The starting design was a nanobody directed at a PqqD family peptide modification chaperone from an unclassified Sphingomonas.

Starting nanobody: DVQLVESGGGLVQPGGSLRLSCAASGRTSSIVFMGWFRQAPGKAREFVVAILGGSRTADAVSLEGRFTISRDNAKNTVYLQINSLRPEDTAVYYCASALRSGRRGYFLVEGNLYWGQGTLVTVSS

Target: MFVRSPSALWTELDGQFMLMNIENGSYYEMAGIGGAIWQMLETPQSEAELIEAILSRYDVERDQCTRDVRAFLDKLVATHVVTEQPDSAGTTAPPAG

Computed backbone of the complex, before any changes:
Amino acid sequence: MFVRSPSALWTELDGQFMLMNIENGSYYEMAGIGGAIWQMLETPQSEAELIEAILSRYDVERDQCTRDVRAFLDKLVATHVVTEQPDSAGTTAPPAG
Amino acid sequence: DVQLVESGGGLVQPGGSLRLSCAASGRTSSIVFMGWFRQAPGKAREFVVAILGGSRTADAVSLEGRFTISRDNAKNTVYLQINSLRPEDTAVYYCASALRSGRRGYFLVEGNLYWGQGTLVTVSS
């Protein structure tokens, strides 16, 4: 499961997301599919859930989508704006939607 | 290509107050964040407070609300009000800004913060 980090400070402007990690001062912009993924991460999501949602909403090939989503999530985790958590938490996670 | 100029730093007594200013010039219509960081001697730079988009603000929880940001949109200037000053607030205070890149990407576009030269606040008896 992937969740937004509390150290990510962000705003939405004209359908784009502007994001800063307050721990290290890195700044990022996300639009299109990246922005859609960021919005979906308001609740915990698995990689598979993100990929299937993108395939249902955008005209992209599965193999390319899978590689691009994985690379994007890896970058978000590496920059500490998203954390990867195990699915079997000791407490009930909030449901999507 | 935005320039940030801080002012208002100085020597103050514990318990006092100080107001810092940061004036932006250059490509100010592209600014999406303006805010304040600080760096005490021998320590890492830390986030203080920022204003996002038009008026939304966020601050570091550890500062207990003693630091307030405000913005004059017509002047492209943000202010940092520092209240109940303590010796541990002694630091160089930096204004920072992020500009919208204008690049198209469907995942992630990396950008940079722009930084002022800093203004020193010293809290001492």
């Amino acid at each position: 499961m992937f969740v937004r980090s509390p150290s990510a400070l962000w705003t939405e402007l004209d359908g784009q997301f502007m994001l800063m990690n307050i721990e290290n001062g890195s700044y990022y912009e996300m639009a299109g599919i990246g922005g859609a993924i960021w919005q979906m991460l308001e609740t915990p999501q698995s990689e598979a859930e993100l990929i299937e949602a993108i395939l249902s909403r955008y005209d992209v090939e599965r193999d390319q989508c899978t590689r691009d989503v994985r690379a994007f999530l890896d970058k978000l985790v590496a920059t500490h704006v998203v954390t990867e958590q195990p699915d079997s938490a000791g407490t009930t996670a909030p449901p999507a939607g | 290509d935005v320039q940030l100029v801080e002012s208002g730093g100085g020597l103050v007594q514990p318990g006092g107050s100080l107001r810092l200013s940061c004036a932006a010039s250059g490509r100010t219509s592209s600014i999406v964040f303006m805010g304040w960081f600080r760096q005490a001697p021998g320590k890492a730079r830390e986030f203080v407070v920022a204003i996002l988009g038009g008026s939304r603000t966020a601050d570091a929880v550890s500062l207990e609300g003693r630091f307030t940001i405000s913005r004059d949109n017509a002047k492209n200037t943000v202010y940092l009000q520092i209240n109940s000053l303590r010796p541990e607030d002694t630091a160089v205070y930096y204004c920072a800004s992020a500009l919208r890149s204008g690049r198209r990407g469907y995942f992630l576009v990396e950008g940079n913060l722009y930084w002022g030269q800093g203004t020193l606040v010293t809290v001492s008896s």

All structures and binding outcomes here were computed, and none came from an experiment. Residues are numbered sequentially along each chain, not by an antibody scheme.

The binder's CDR3 lay along a target strand, with V109 and G111 making backbone hydrogen bonds to target E29 and Y27. Binder F107 and L108 leaned on the helices around target F72, while binder R100 and E110 formed salt bridges with target D14 and K75. From CDR1, F33 covered target M18, M20 and Y27.

## Mutant 1

Y to L at position 106 and L to V at 108 left predicted binding about as it was. Binder position 106 lost its backbone hydrogen bond to target G34, but valine kept leucine's packing partners. Neither substitution was kept.

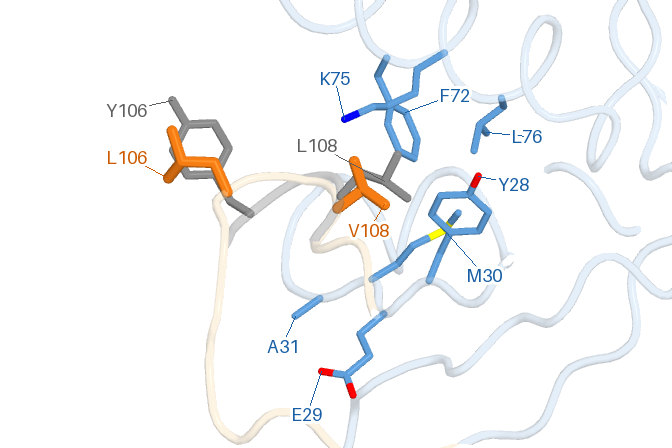
Y to L at 106 and L to V at 108, with old side chains gray, new ones orange, and target residues including Y28, M30 and F72 blue. Throughout, dashed lines are the polar contacts of just the one model drawn; the discussion ignores those that don't recur across predictions.

## Mutant 2

Next came R to Q at position 100 and S to K at 101; relative to the working design, predicted binding deteriorated. The original pair had engaged target D14, Q16 and E29. The mutant could not be placed reliably, so blaming the loss of those polar bonds remains an inference.

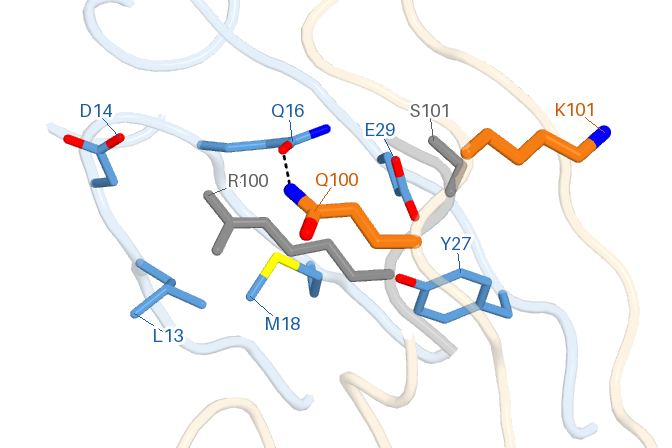
R to Q at 100 and S to K at 101, near target D14, Q16 and E29.

## Mutant 3

With F to M at position 107 and L to N at 108, the modelled complex held about as well as before. Methionine, also hydrophobic, preserved the packing on target I33, D68 and F72, whereas asparagine retained only target F72. The working design stayed the same.

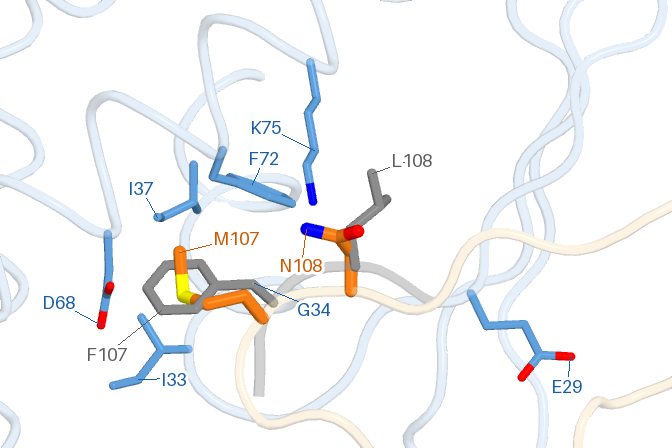
F to M at 107 and L to N at 108, near target I33, D68 and F72.

## Mutant 4

G to N at position 53 and G to D at 105 did little to predicted binding and were not adopted. Both positions only grazed the target before and after, which probably explains their tolerance.

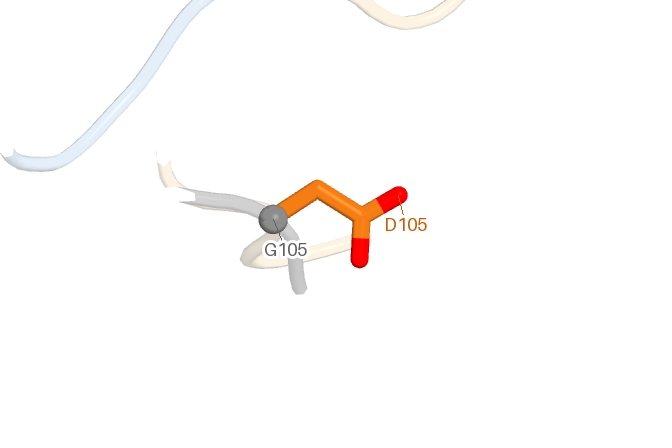
G to D at 105, with no target residue near enough to draw.

## Mutant 5

For F to M at position 33 and L to Y at 108, computed binding persisted essentially unchanged. Binder M33 still lay against target M18 and M20 but gave up T11 and Y27, and binder Y108 kept leucine's partners except target M30. Neither was carried forward.

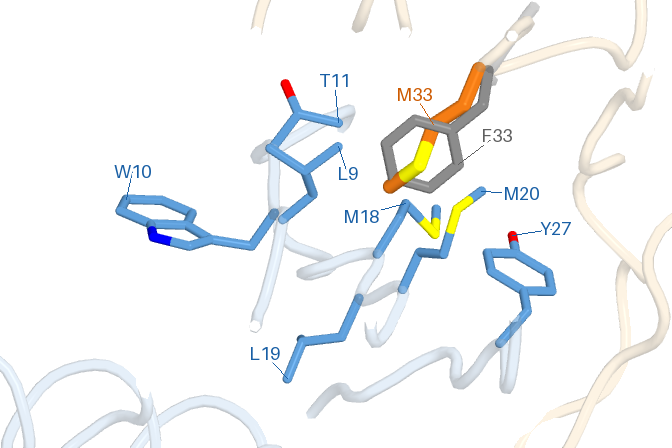
F to M at 33, near target M18, M20 and Y27.

## Mutant 6

Owing to V to L at position 32 and E to F at 110, the modelled complex weakened. Leucine left target M18 and Y27 for E29. Phenylalanine still met target Y28 but, being uncharged, forfeited the salt bridge to target K75. Either change could have been responsible.

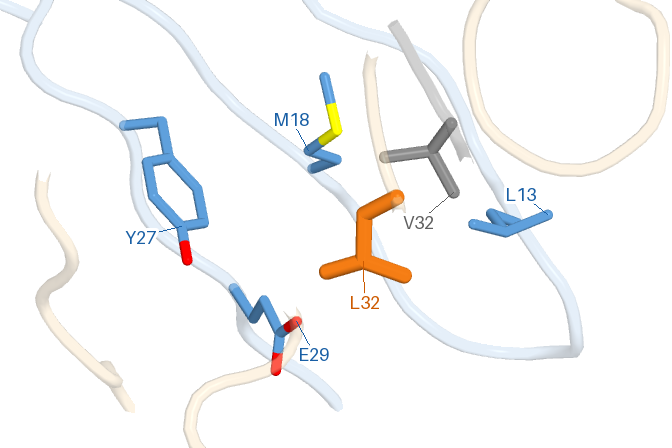
V to L at 32, near target M18, Y27 and E29.

## Mutant 7

What R to M at position 103 and G to V at 111 did to predicted binding was weaken it. Binder position 103 remained peripheral. Valine kept the backbone bond to target Y27 and added packing, but binder V32, F47 and L113 each lost contact, suggesting that a side chain here disturbed the wider fit.

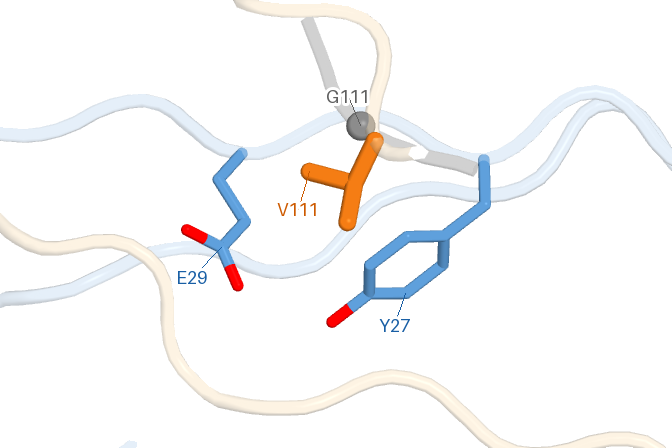
G to V at 111, near target Y27 and E29.

## Mutant 8

With R to G at position 100 and Y to F at 106, expected binding deteriorated. No dependable arrangement of the complex emerged to explain why. Mutant 2 had also removed binder R100, hinting that the arginine mattered, although neither mutant isolated it.

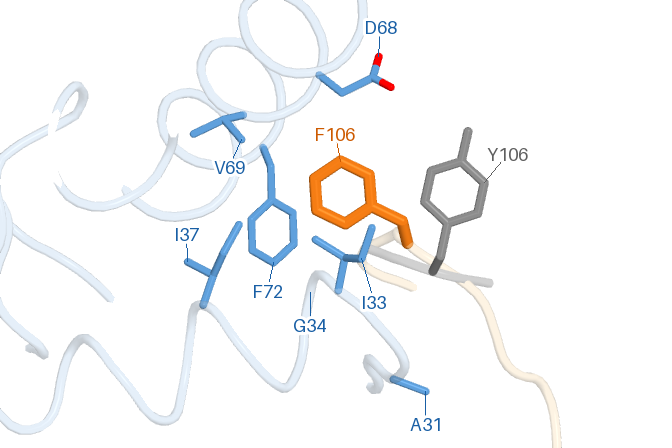
Y to F at 106, near target I33, G34 and D68.

## Mutant 9

Owing to F to Y at position 33 and Y to K at 106, the modelled complex strengthened. Tyrosine kept a ring against target M20 and Y27 and added a hydrogen bond to the backbone of target G25, a plausible source of the gain. Lysine preserved the backbone bond to target G34, though binder R100 lost its bridge to target D14. This became the working design.

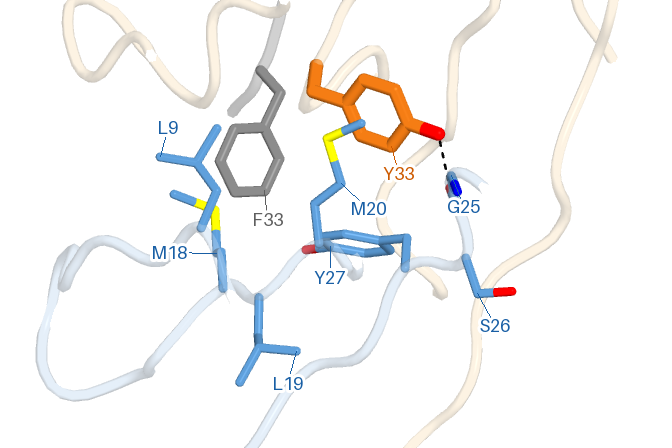
F to Y at 33, near target M20, G25 and Y27.

## Mutant 10

V to T at position 32 and V to I at 109 strengthened predicted binding, and both were kept. Threonine retained target Y27 but released M18, while isoleucine maintained the backbone bond to target E29. The benefit may have been indirect: binder R100 gained a salt bridge to that glutamate as binder S101 lost a hydrogen bond to it.

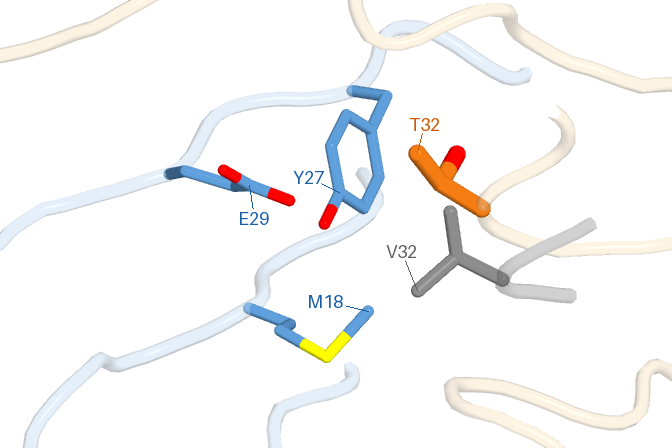
V to T at 32, near target M18, Y27 and E29.

## Mutant 11

Next were T to V at position 32 and F to R at 107; against the working design, predicted binding deteriorated. Phenylalanine had nestled among target I33, I37, V69 and F72, a hydrophobic patch that the charged arginine largely abandoned. Binder R100 also switched from target E29 back to D14, so the reversion at 32 may have contributed.

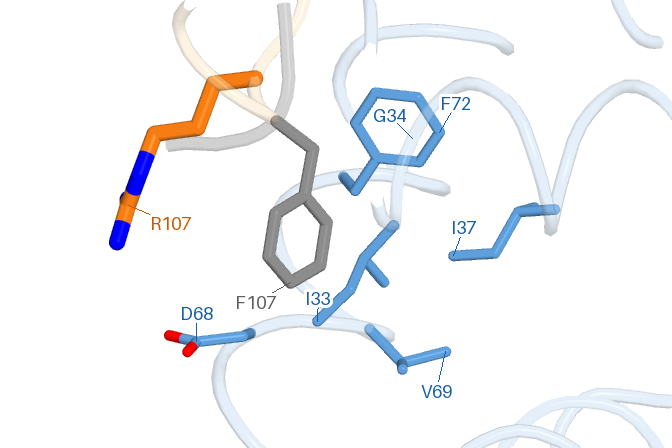
F to R at 107, near target I33, I37, V69 and F72.

## Mutant 12

Owing to T to V at position 32 and E to N at 110, the modelled complex weakened. Neutral asparagine lost the salt bridge to target K75, echoing mutant 6. Binder R100 again parted from target E29, so the cost could not be assigned to position 110 alone.

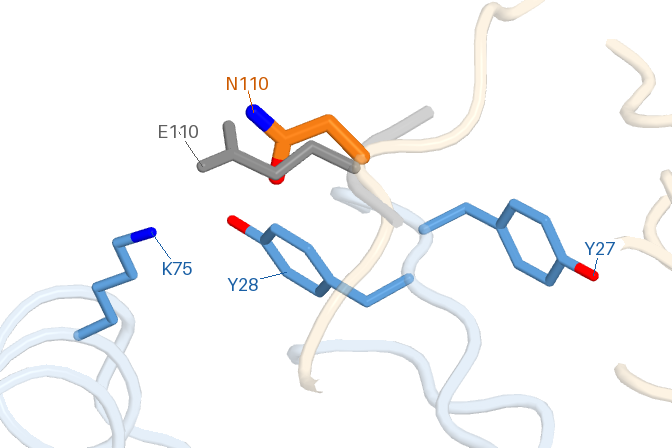
E to N at 110, near target Y28 and K75.

## Mutant 13

Together, A to R at position 58, L to E at 108, N to S at 112 and L to F at 113 strengthened predicted binding. Binder E108 formed a salt bridge with target K75 while packing on Y28, M30 and F72. Binder F113 covered target M20 and Y27 and extended the backbone pairing to target G25. Binder R58 reached target T11, and S112 only brushed the surface.

The nanobody also shifted, moving its Y33 hydrogen bond from target G25 to T11. All four substitutions were carried forward, with none separately credited.

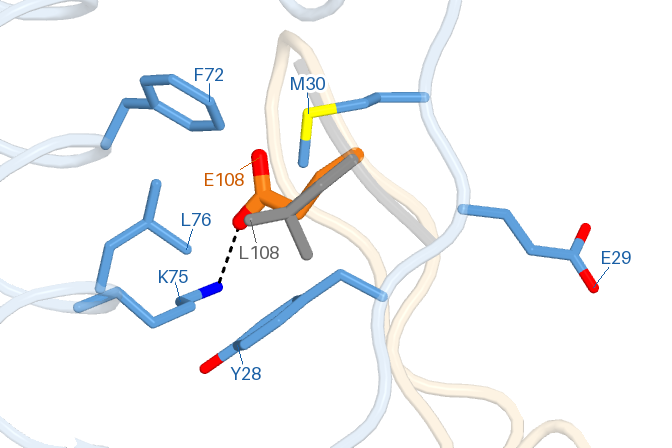
L to E at 108, near target Y28, M30, F72 and K75.

## Mutant 14

For L to T at position 52 and G to R at 111, computed binding deteriorated sharply. Threonine lost target M18. Arginine gained a salt bridge to target E29, but binder T32 and Y33 lost their hydrogen bonds to target E29 and T11. As in mutant 7, bulk at 111 seemed to buy local contacts at the expense of others.

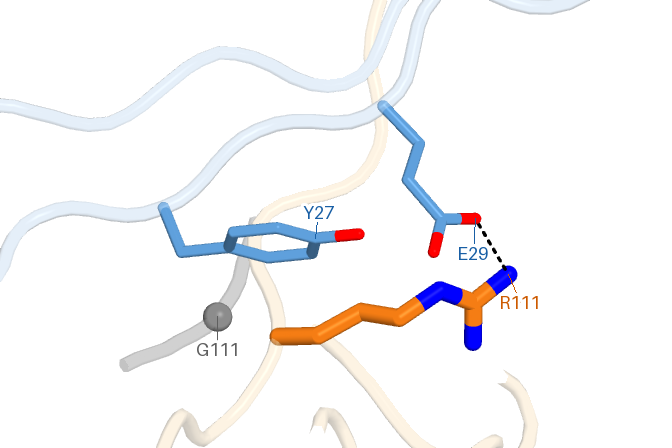
G to R at 111, near target Y27 and E29.

## Mutant 15

Owing to L to V at position 52 and S to V at 112, the modelled complex strengthened, and both joined the working design. Binder V52 kept target L13 and M18, and V112 remained at the margin. Binder R58 gained a hydrogen bond to the backbone of target E12, but otherwise the contacts explained little.

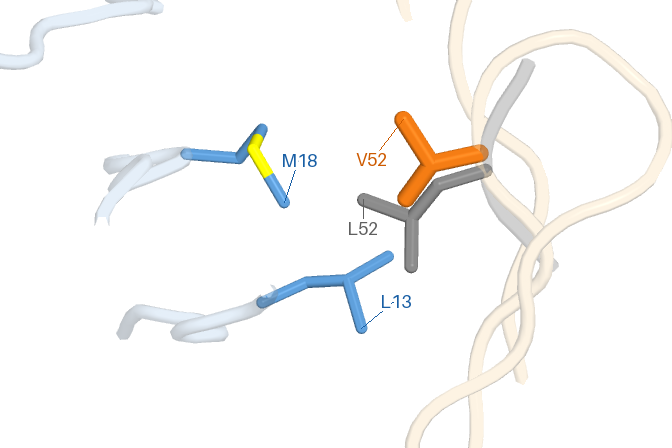
L to V at 52, near target L13 and M18.

## Mutant 16

What T to D at position 32 and F to Y at 113 did to predicted binding was weaken it greatly. Tyrosine reproduced phenylalanine's contacts, whereas aspartate lost threonine's hydrogen bond to target E29. Repulsion between the two acids is a plausible cause, though a cost from the added hydroxyl could not be excluded.

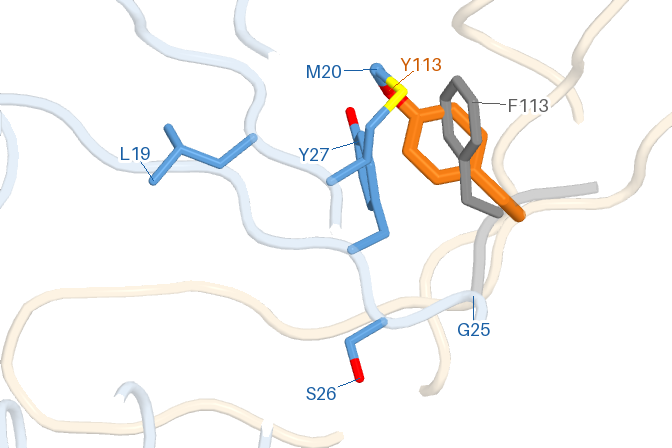
F to Y at 113, near target M20, G25 and Y27.

## What the predictions favored

The best design was mutant 15, which accumulated the substitutions of mutants 9, 10, 13 and 15 and was predicted to bind far better than the start.

Final nanobody: DVQLVESGGGLVQPGGSLRLSCAASGRTSSITYMGWFRQAPGKAREFVVAIVGGSRTRDAVSLEGRFTISRDNAKNTVYLQINSLRPEDTAVYYCASALRSGRRGKFEIEGVFYWGQGTLVTVSS

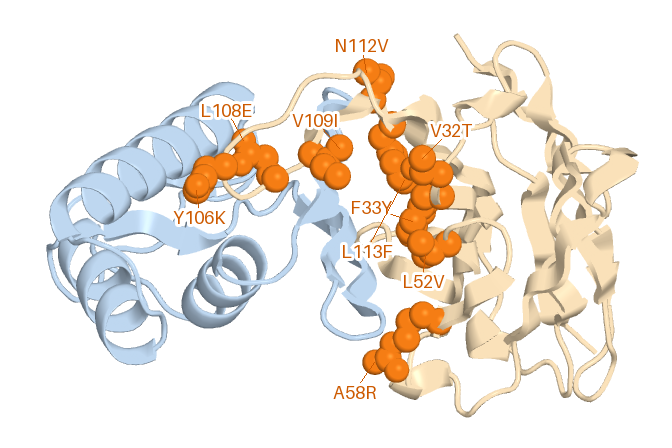
The final complex, with the target pale blue, the binder pale orange and side chains that differ from the start as orange spheres.

The predictions favored a CDR3 whose backbone at 109, 111 and 113 paired with target E29, Y27 and G25, with glycine at 111 and phenylalanine at 113. Against the target's helices, they favored a hydrophobic side chain at binder position 107 and glutamates at 108 and 110 beside target K75, although 108 tolerated varied residues.

Across the target's strands, the preferred binder offered threonine at 32 and arginine at 100 to target E29, a tyrosine at 33 that both packed and hydrogen-bonded, a compact hydrophobic residue at 52, and arginine at 58.

Because substitutions always came in groups, these preferences are inferences. On that footing, the changes to avoid in the binder were an acid at 32, a positive charge at 107, removal of R100 or E110, and added bulk at 111, even when it made new contacts.